Nanobody variants against a rhizobial nodulation protein

The target was a nodulation protein from the Sinorhizobium/Ensifer group of bacteria, and the sequence used may be just one domain of it. The binding site lay on helices, where hydrophobic side chains sat among several acidic ones.

Target sequence: MSLVRVGRARLAMALPQCRKQLLSVKSRELDDLFEAYALAAEALERFALEEPQQADLTAEYRDICAGIETEVLQLLGQRDGTVNGA

Starting nanobody (VHH) sequence: EVQLVESGGGLVQPGGSLRLSCAASGFTEVPLYMSWVRQAPGKGLEWIGRILIMFGIAYNPSLKSLVTISRDNSKNTLYLQMNSLRAEDTATYYCATLAIDYRWNPRYYWGQGTTVTVSS

The predicted pose of the binder on its target:
């Protein structure tokens, strides 16, 4: 499964209010975010399994994942904001 | 190979403004964020802020009113706009990035820095 497909699926689970849109959208900008999210979310899970020793990295990657989710929401909102295009 | 090259440093008068640039190239990993960090002479590193992949920006709260981070995606260039400069802003300014490889390992890269001197 490609990293873009993995990231799309992970984001659809994290943002269920946008799940249908996330599963269908075609955007190179979003593909970059999907790939990054796939890698960052997996890294976060791995750091969390290594418990308190990785607490600073876990916090950093939690913030990164939340930031990517916010960027995805903003890009999806921009696409919705351009209704009645040609 | 990854290269981060800062530019735009120099001598500036108190109250002046300056825009620093960081040109990035050569990534074989996925960049997660780019950041600005500074180090005043004889002092430790001070984080200024970072920009995520597209446009998500976070700042050091103590510097937020003095600086603006932006990015030109077409040139893969990060900018730091600094205003109302004071002598205490004299420092070497570094561009840094966190990337992640395809084995989920973090990779940290730093530029060589550009020096800003605020003086009469």
């Amino acid at each position: 499964m490609s990293l873009v497909r993995v990231g799309r699926a992970r984001l659809a689970m994290a943002l269920p209010q946008c799940r249908k849109q996330l599963l269908s959208v075609k955007s190179r900008e979003l593909d970059d975010l999907f790939e990054a999210y796939a890698l960052a979310a997996e890294a976060l899970e791995r750091f969390a399994l290594e418990e308190p020793q990785q607490a600073d990295l876990t916090a950093e990657y939690r913030d990164i994942c939340a930031g990517i989710e916010t960027e995805v929401l903003q890009l999806l909102g921009q696409r919705d904001g351009t209704v009645n295009g040609a | 190979e990854v290269q981060l090259v800062e530019s735009g440093g120099g001598l500036v008068q108190p109250g002046g403004s300056l825009r620093l640039s960081c040109a990035a190239s050569g990534f074989t990993e996925v960049p997660l964020y780019m950041s600005w960090v500074r180090q005043a002479p004889g002092k430790g590193l001070e984080w200024i802020g970072r920009i995520l992949i597209m446009f998500g920006i976070a700042y050091n709260p103590s510097l937020k009113s003095l600086v603006t981070i932006s990015r030109d995606n077409s040139k893969n260039t990060l900018y730091l706009q600094m205003n109302s400069l004071r002598a205490e802003d004299t420092a070497t300014y570094y561009c840094a990035t966190l990337a992640i490889d395809y084995r989920w390992n973090p990779r940290y890269y730093w530029g060589q820095g550009t020096t800003v001197t605020v003086s009469s």

All structures here were computed models, and the binding outcomes were predicted from them, not measured. Residues are numbered sequentially along each chain, without an antibody numbering scheme.

The starting binder used all three of its binding loops. CDR1 lay against target A36, L39, E60, Y61 and I64. CDR2 reached from target L33 to the helix carrying E71, and CDR3 covered the area around target L39, F47 and Y61. Each variant was made from the incumbent, the best design up to that point, and compared with it.

1. If G56S were made in CDR2, binding to the target would probably be improved, according to the prediction. Binder G56 had reached target E71 only through a backbone hydrogen bond. Serine kept that bond, added one from its side chain and rested against the glutamate. A small hydroxyl group is a natural partner for a carboxylate, which likely explained the gain. G56S was carried forward.

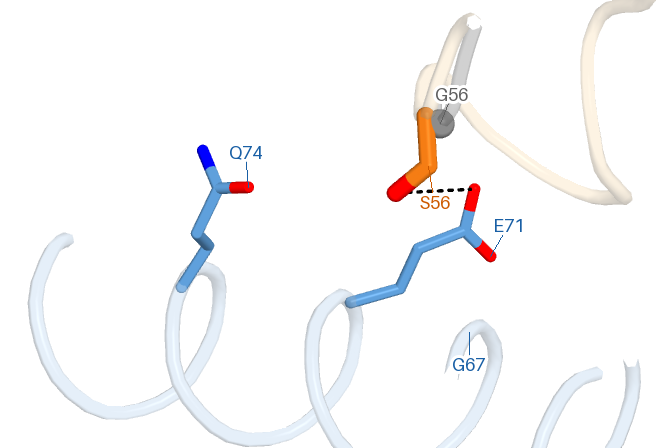
G56S beside target G67, E71 and Q74, with the old residue in gray, the new side chain in orange and the target's residues in blue. Dashes in these pictures mark polar contacts in a single prediction; the text counts only contacts that most of the models share.

2. I'd call F55G, in CDR2, a heavy loser for predicted binding. Binder F55 had laid its ring against target E71, Q74 and L75 while its backbone hydrogen-bonded to E71. With glycine there, the binder could not be placed reliably on the target. Losing the ring's broad hydrophobic surface, and perhaps loosening the loop, was a plausible cause. The incumbent stood.

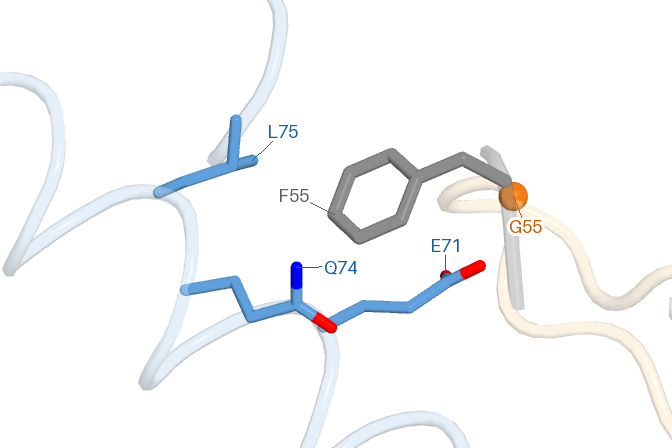
F55G laid onto the earlier design's pose, with target E71, Q74 and L75.

3. The A58K variant, altered in CDR2, was built from the incumbent and was predicted to be the stronger binder. Alanine had made no consistent contact with the target, whereas lysine formed a salt bridge with target D63. Its length and positive charge apparently let it reach an acid that a methyl group could not use. The incumbent now carried G56S and A58K.

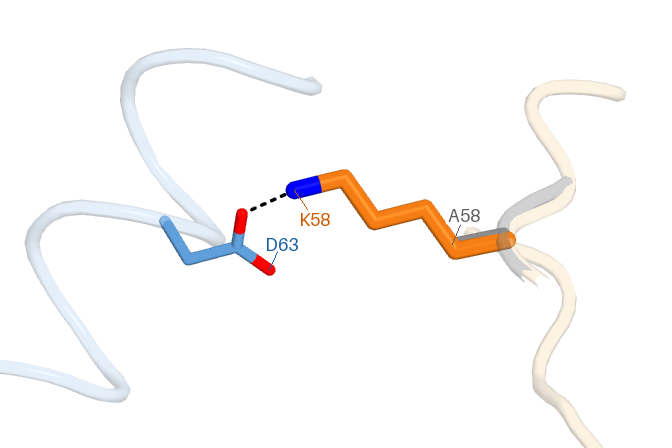
A58K with target D63.

4. F55G was tried again on this new background. Of the two, the incumbent and the variant, the better predicted binder was the incumbent, by a wide margin. Removing the ring that covered target E71, Q74 and L75 again left no dependable model of the complex. The added salt bridge evidently could not make up for it, and F55 stayed.

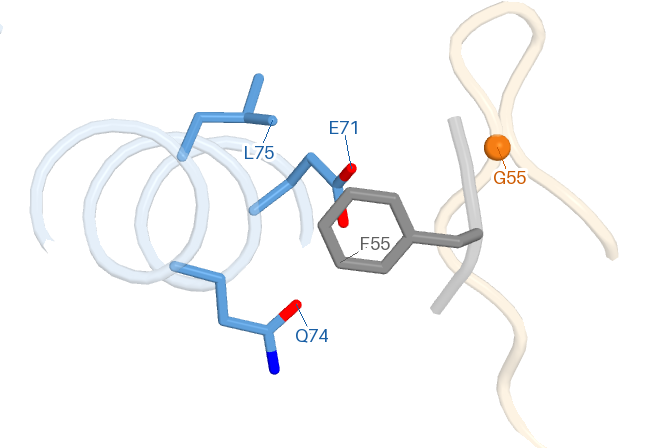
F55G with target E71, Q74 and L75.

5. Introduced into CDR2, L52R was a large setback for predicted binding. Binder L52 had sat against target G67, where the absence of a side chain lets a partner come close to the helix. The arginine variant gave no trustworthy binding geometry. Although acids lay nearby, a long, charged side chain probably fitted poorly in so close a space. Leucine was retained.

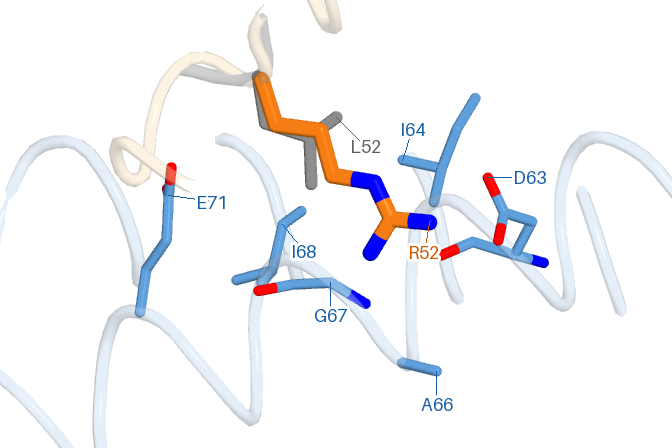
L52R laid onto the earlier design's pose, with target D63, I64, A66, G67, I68 and E71.

6. If V30N were made in CDR1, binding would be expected to suffer badly. Binder V30 had nestled against target E35, A36 and L39, while asparagine only grazed E35 and L39. Binder Y102 also lost its contacts with target L3 and L39 and its hydrogen bond to E35. A polar amide seemed a poor match for the nonpolar surface of A36 and L39, with effects that spread into CDR3. The mutation was dropped.

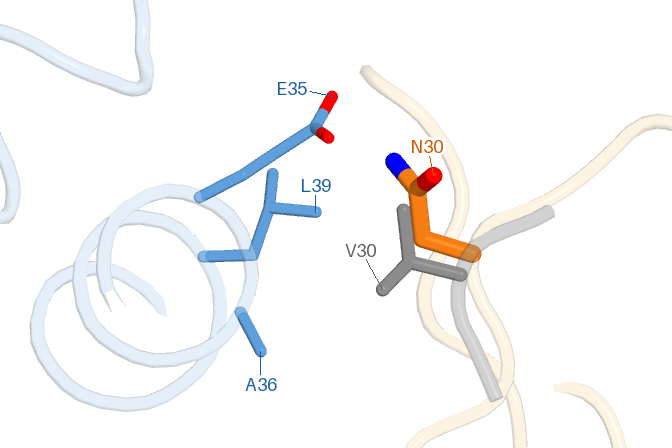
V30N with target E35, A36 and L39.

7. I'd call Y102T, in CDR3, about neutral for predicted binding. The tyrosine had touched target L3 and L39 and hydrogen-bonded to E35, whereas the shorter threonine only brushed L39. Elsewhere, binder L32, L52 and M54 gained contacts with target A36, I64 and D32, respectively. These may have offset the loss of the ring. With no advantage to the variant, the incumbent kept Y102.

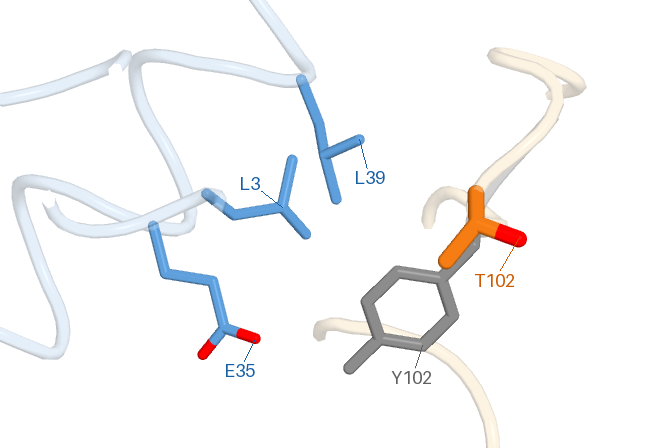
Y102T with target L3, E35 and L39.

8. The W104R variant, altered in CDR3, was computed to bind about as well as the incumbent it was built from. Binder W104 had lain across target L39, E42, A43 and R46. Arginine stayed against L39, E42 and A43, formed a salt bridge with E42 and made a backbone hydrogen bond to R46. The new polar interactions appeared to be an even trade for the aromatic surface. The incumbent was unchanged.

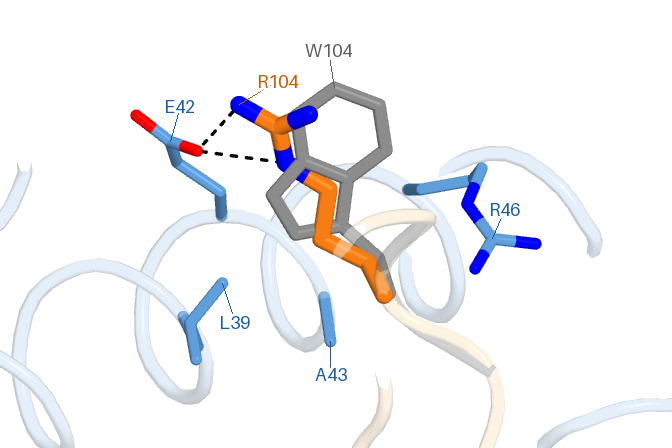
W104R with target L39, E42, A43 and R46.

9. Between the incumbent and a variant pairing V30R in CDR1 with W104D in CDR3, the better predicted binder was the incumbent. Binder R30 kept valine's contacts and added salt bridges with target D32 and E35. Binder D104, however, gave up the tryptophan's contacts except for a faint one with target R46, and may have been repelled by target E42. Binder Y102 lost its hold on target E35 and L39, while binder L32 gained contact with target A36. Neither mutation was tested alone, so the blame could not be assigned, and both were dropped.

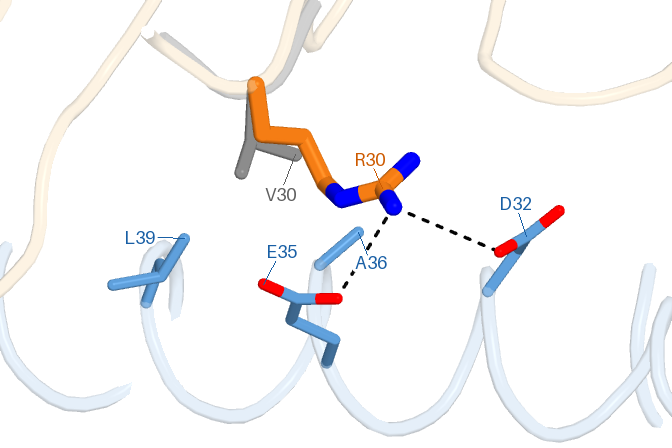
V30R with target D32, E35, A36 and L39.

10. Introduced into CDR2, R50Y was a setback for modelled binding. Binder R50 had formed a salt bridge with target D63, and tyrosine found no lasting contact in its place. The bridge from binder K58 to D63 disappeared too. This suggested that the arginine both supplied a matching charge and helped keep the lysine within reach of the aspartate. R50 was kept.

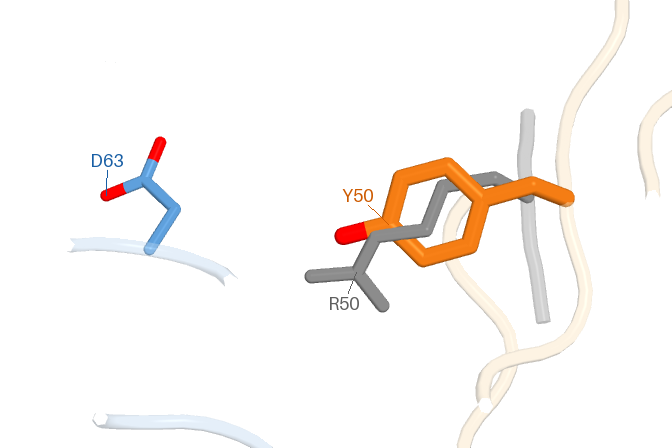
R50Y with target D63.

11. If M54S in CDR2 and W104G in CDR3 were made together, binding would be predicted to fall sharply. Binder M54 had contacted target E29, L33 and E71, with a backbone hydrogen bond to E71, and binder W104 had covered target L39, E42, A43 and R46. The variant's position on the target was too uncertain for its contacts to be read. This comparison alone could not say whether one mutation or the combination was responsible. The incumbent stood.

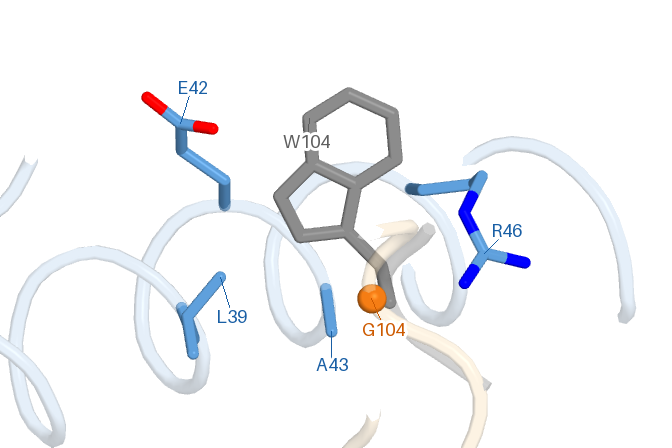
W104G, from the variant also carrying M54S, with target L39, E42, A43 and R46.

12. I'd call the pairing of L52V in CDR2 with D101T in CDR3 a loser by a large margin in predicted binding. Binder L52 had rested on target G67, while binder D101 had only skimmed target L39. No reliable complex emerged for the variant. Valine is shorter than leucine and branches nearer the backbone, so it may have fitted the helix less well, but its effect was not separated here from that of D101T. Neither was adopted.

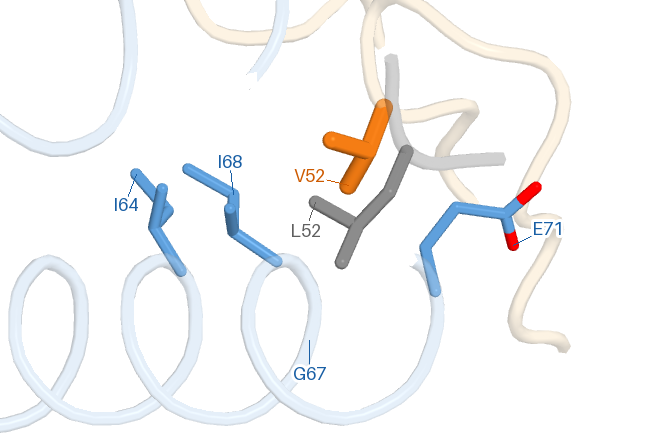
L52V with target I64, G67, I68 and E71.

13. A variant with Y33H in CDR1 and M54R in CDR2 was built from the incumbent, and it was predicted to be the weaker binder. Histidine preserved the tyrosine's hydrogen bond to target E60 and its contact with I64, but lost the packing against E60. Arginine kept the backbone bond to target E71 and the contacts with E29 and L33, adding a salt bridge to E29 while losing the packing against E71. The lost packing may have outweighed the new charge pair, though each mutation's share was unknown. Both were set aside.

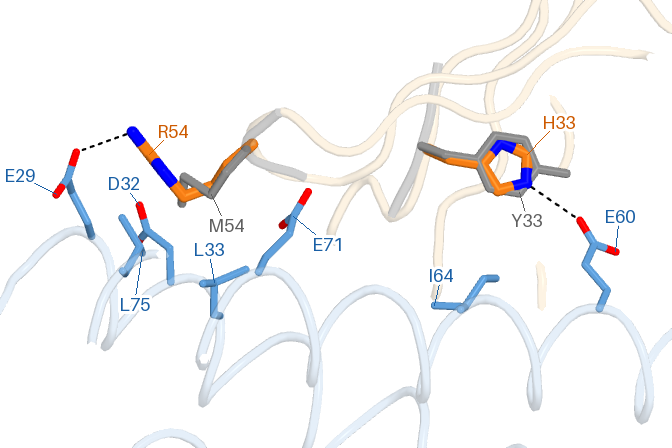
M54R and Y33H with target E29, D32, L33, E60, I64, E71 and L75.

14. Of the incumbent and the variant with D101T alone, the better binder in the prediction was the incumbent, which was retained. Aspartate and threonine each made only marginal contact with target L39, so the direct contacts did not explain the result. Binder Y102 lost its hydrogen bond to target E35 and its contact with L39, while binder L52 gained contact with target I64. D101 may therefore have helped shape CDR3. The drop was smaller than in variant 12, implying that L52V had done additional harm there.

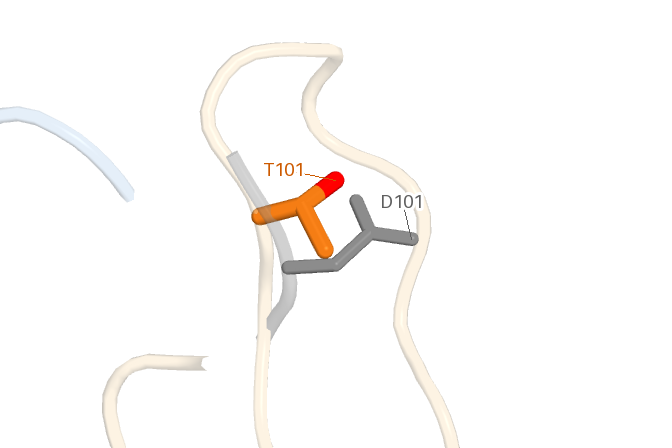
D101T, with no target residue close enough to be drawn.

15. Introduced into CDR3, P106W was a setback for computed binding. Proline had sat against target F47, and tryptophan touched both F47 and L57. Meanwhile, packing against target E35 passed from binder V30 to binder Y102. The contacts offered no clear reason for the decline, but proline restricts the backbone, and that restraint may have been worth more than the extra surface. P106 stayed.

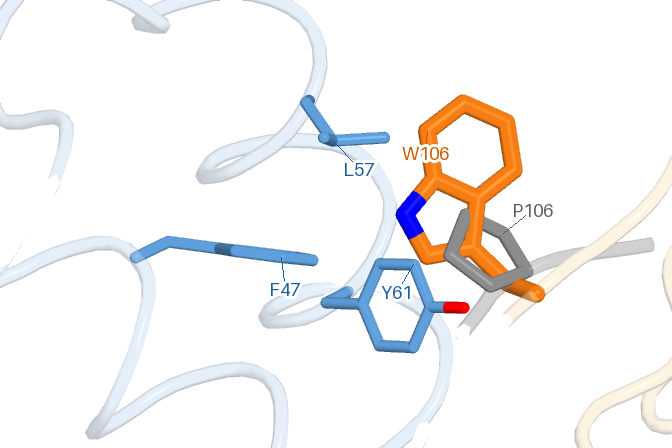
P106W with target F47, L57 and Y61.

16. If M54G in CDR2 and W104G in CDR3 were made together, binding would be expected to improve. Both positions lost their side-chain packing, but binder G54 kept the backbone hydrogen bond to target E71, and binder G104 made one to target R46. Binder L52 gained contact with target I64 and binder L98 with target E60, while target E35 lost its contact with binder V30 and its hydrogen bond to binder Y102. This variant differed from variant 11 only in having glycine instead of serine at position 54, so that difference accounted for the wide gap between them. Glycine may have allowed a backbone turn that serine disfavored. Whether W104G helped or was merely tolerated remained unknown. Both mutations were carried forward.

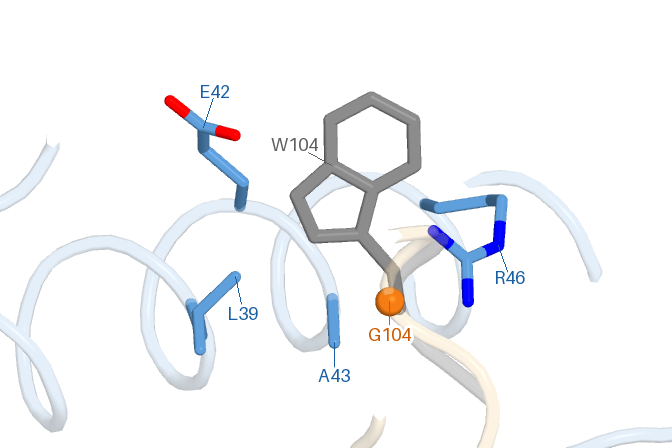
W104G, from the variant also carrying M54G, with target L39, E42, A43 and R46.

The best design overall was variant 16, which carried M54G, G56S, A58K and W104G. It was predicted to bind far better than the starting nanobody, and its interface was modelled with confidence.

Final sequence: EVQLVESGGGLVQPGGSLRLSCAASGFTEVPLYMSWVRQAPGKGLEWIGRILIGFSIKYNPSLKSLVTISRDNSKNTLYLQMNSLRAEDTATYYCATLAIDYRGNPRYYWGQGTTVTVSS

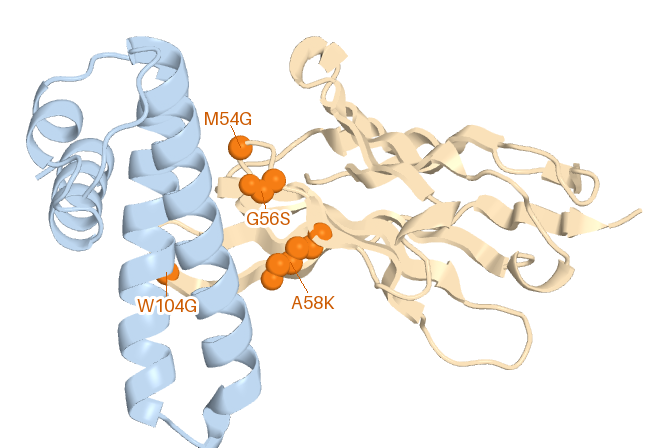
The whole final complex, with the target in pale blue, the binder in pale orange and the side chains that differ from the start as orange spheres.

Taken together, the predictions favored a CDR2 fitted closely to the target helix running from D63 to L75. Target E71 took backbone hydrogen bonds from binder positions 54 to 56, with serine preferred to glycine at 56. Target D63 was best met by positive side chains at binder positions 50 and 58. Binder L52 over target G67 and binder F55 against target Q74 and L75 supplied hydrophobic packing. In the other loops, the predictions favored a small hydrophobic valine at 30, aspartate at 101 and proline at 106. Binder L32, I53, L98 and I100 added nonpolar contacts, and Y33 and Y108 hydrogen-bonded to target E60, although none of these was varied alone. Large aromatic side chains appeared optional at binder positions 102 and 104, and with glycine at 104, glycine was much preferred to serine at 54.

The predictions argued against stripping the ring from binder position 55, putting arginine or valine at 52, placing asparagine at 30, exchanging the charge at 50 for tyrosine, or replacing the proline at 106 with tryptophan. New salt bridges toward target E29, D32, E35 or E42 appeared only in variants with no predicted gain, so D63 was the best-supported partner for added positive charge.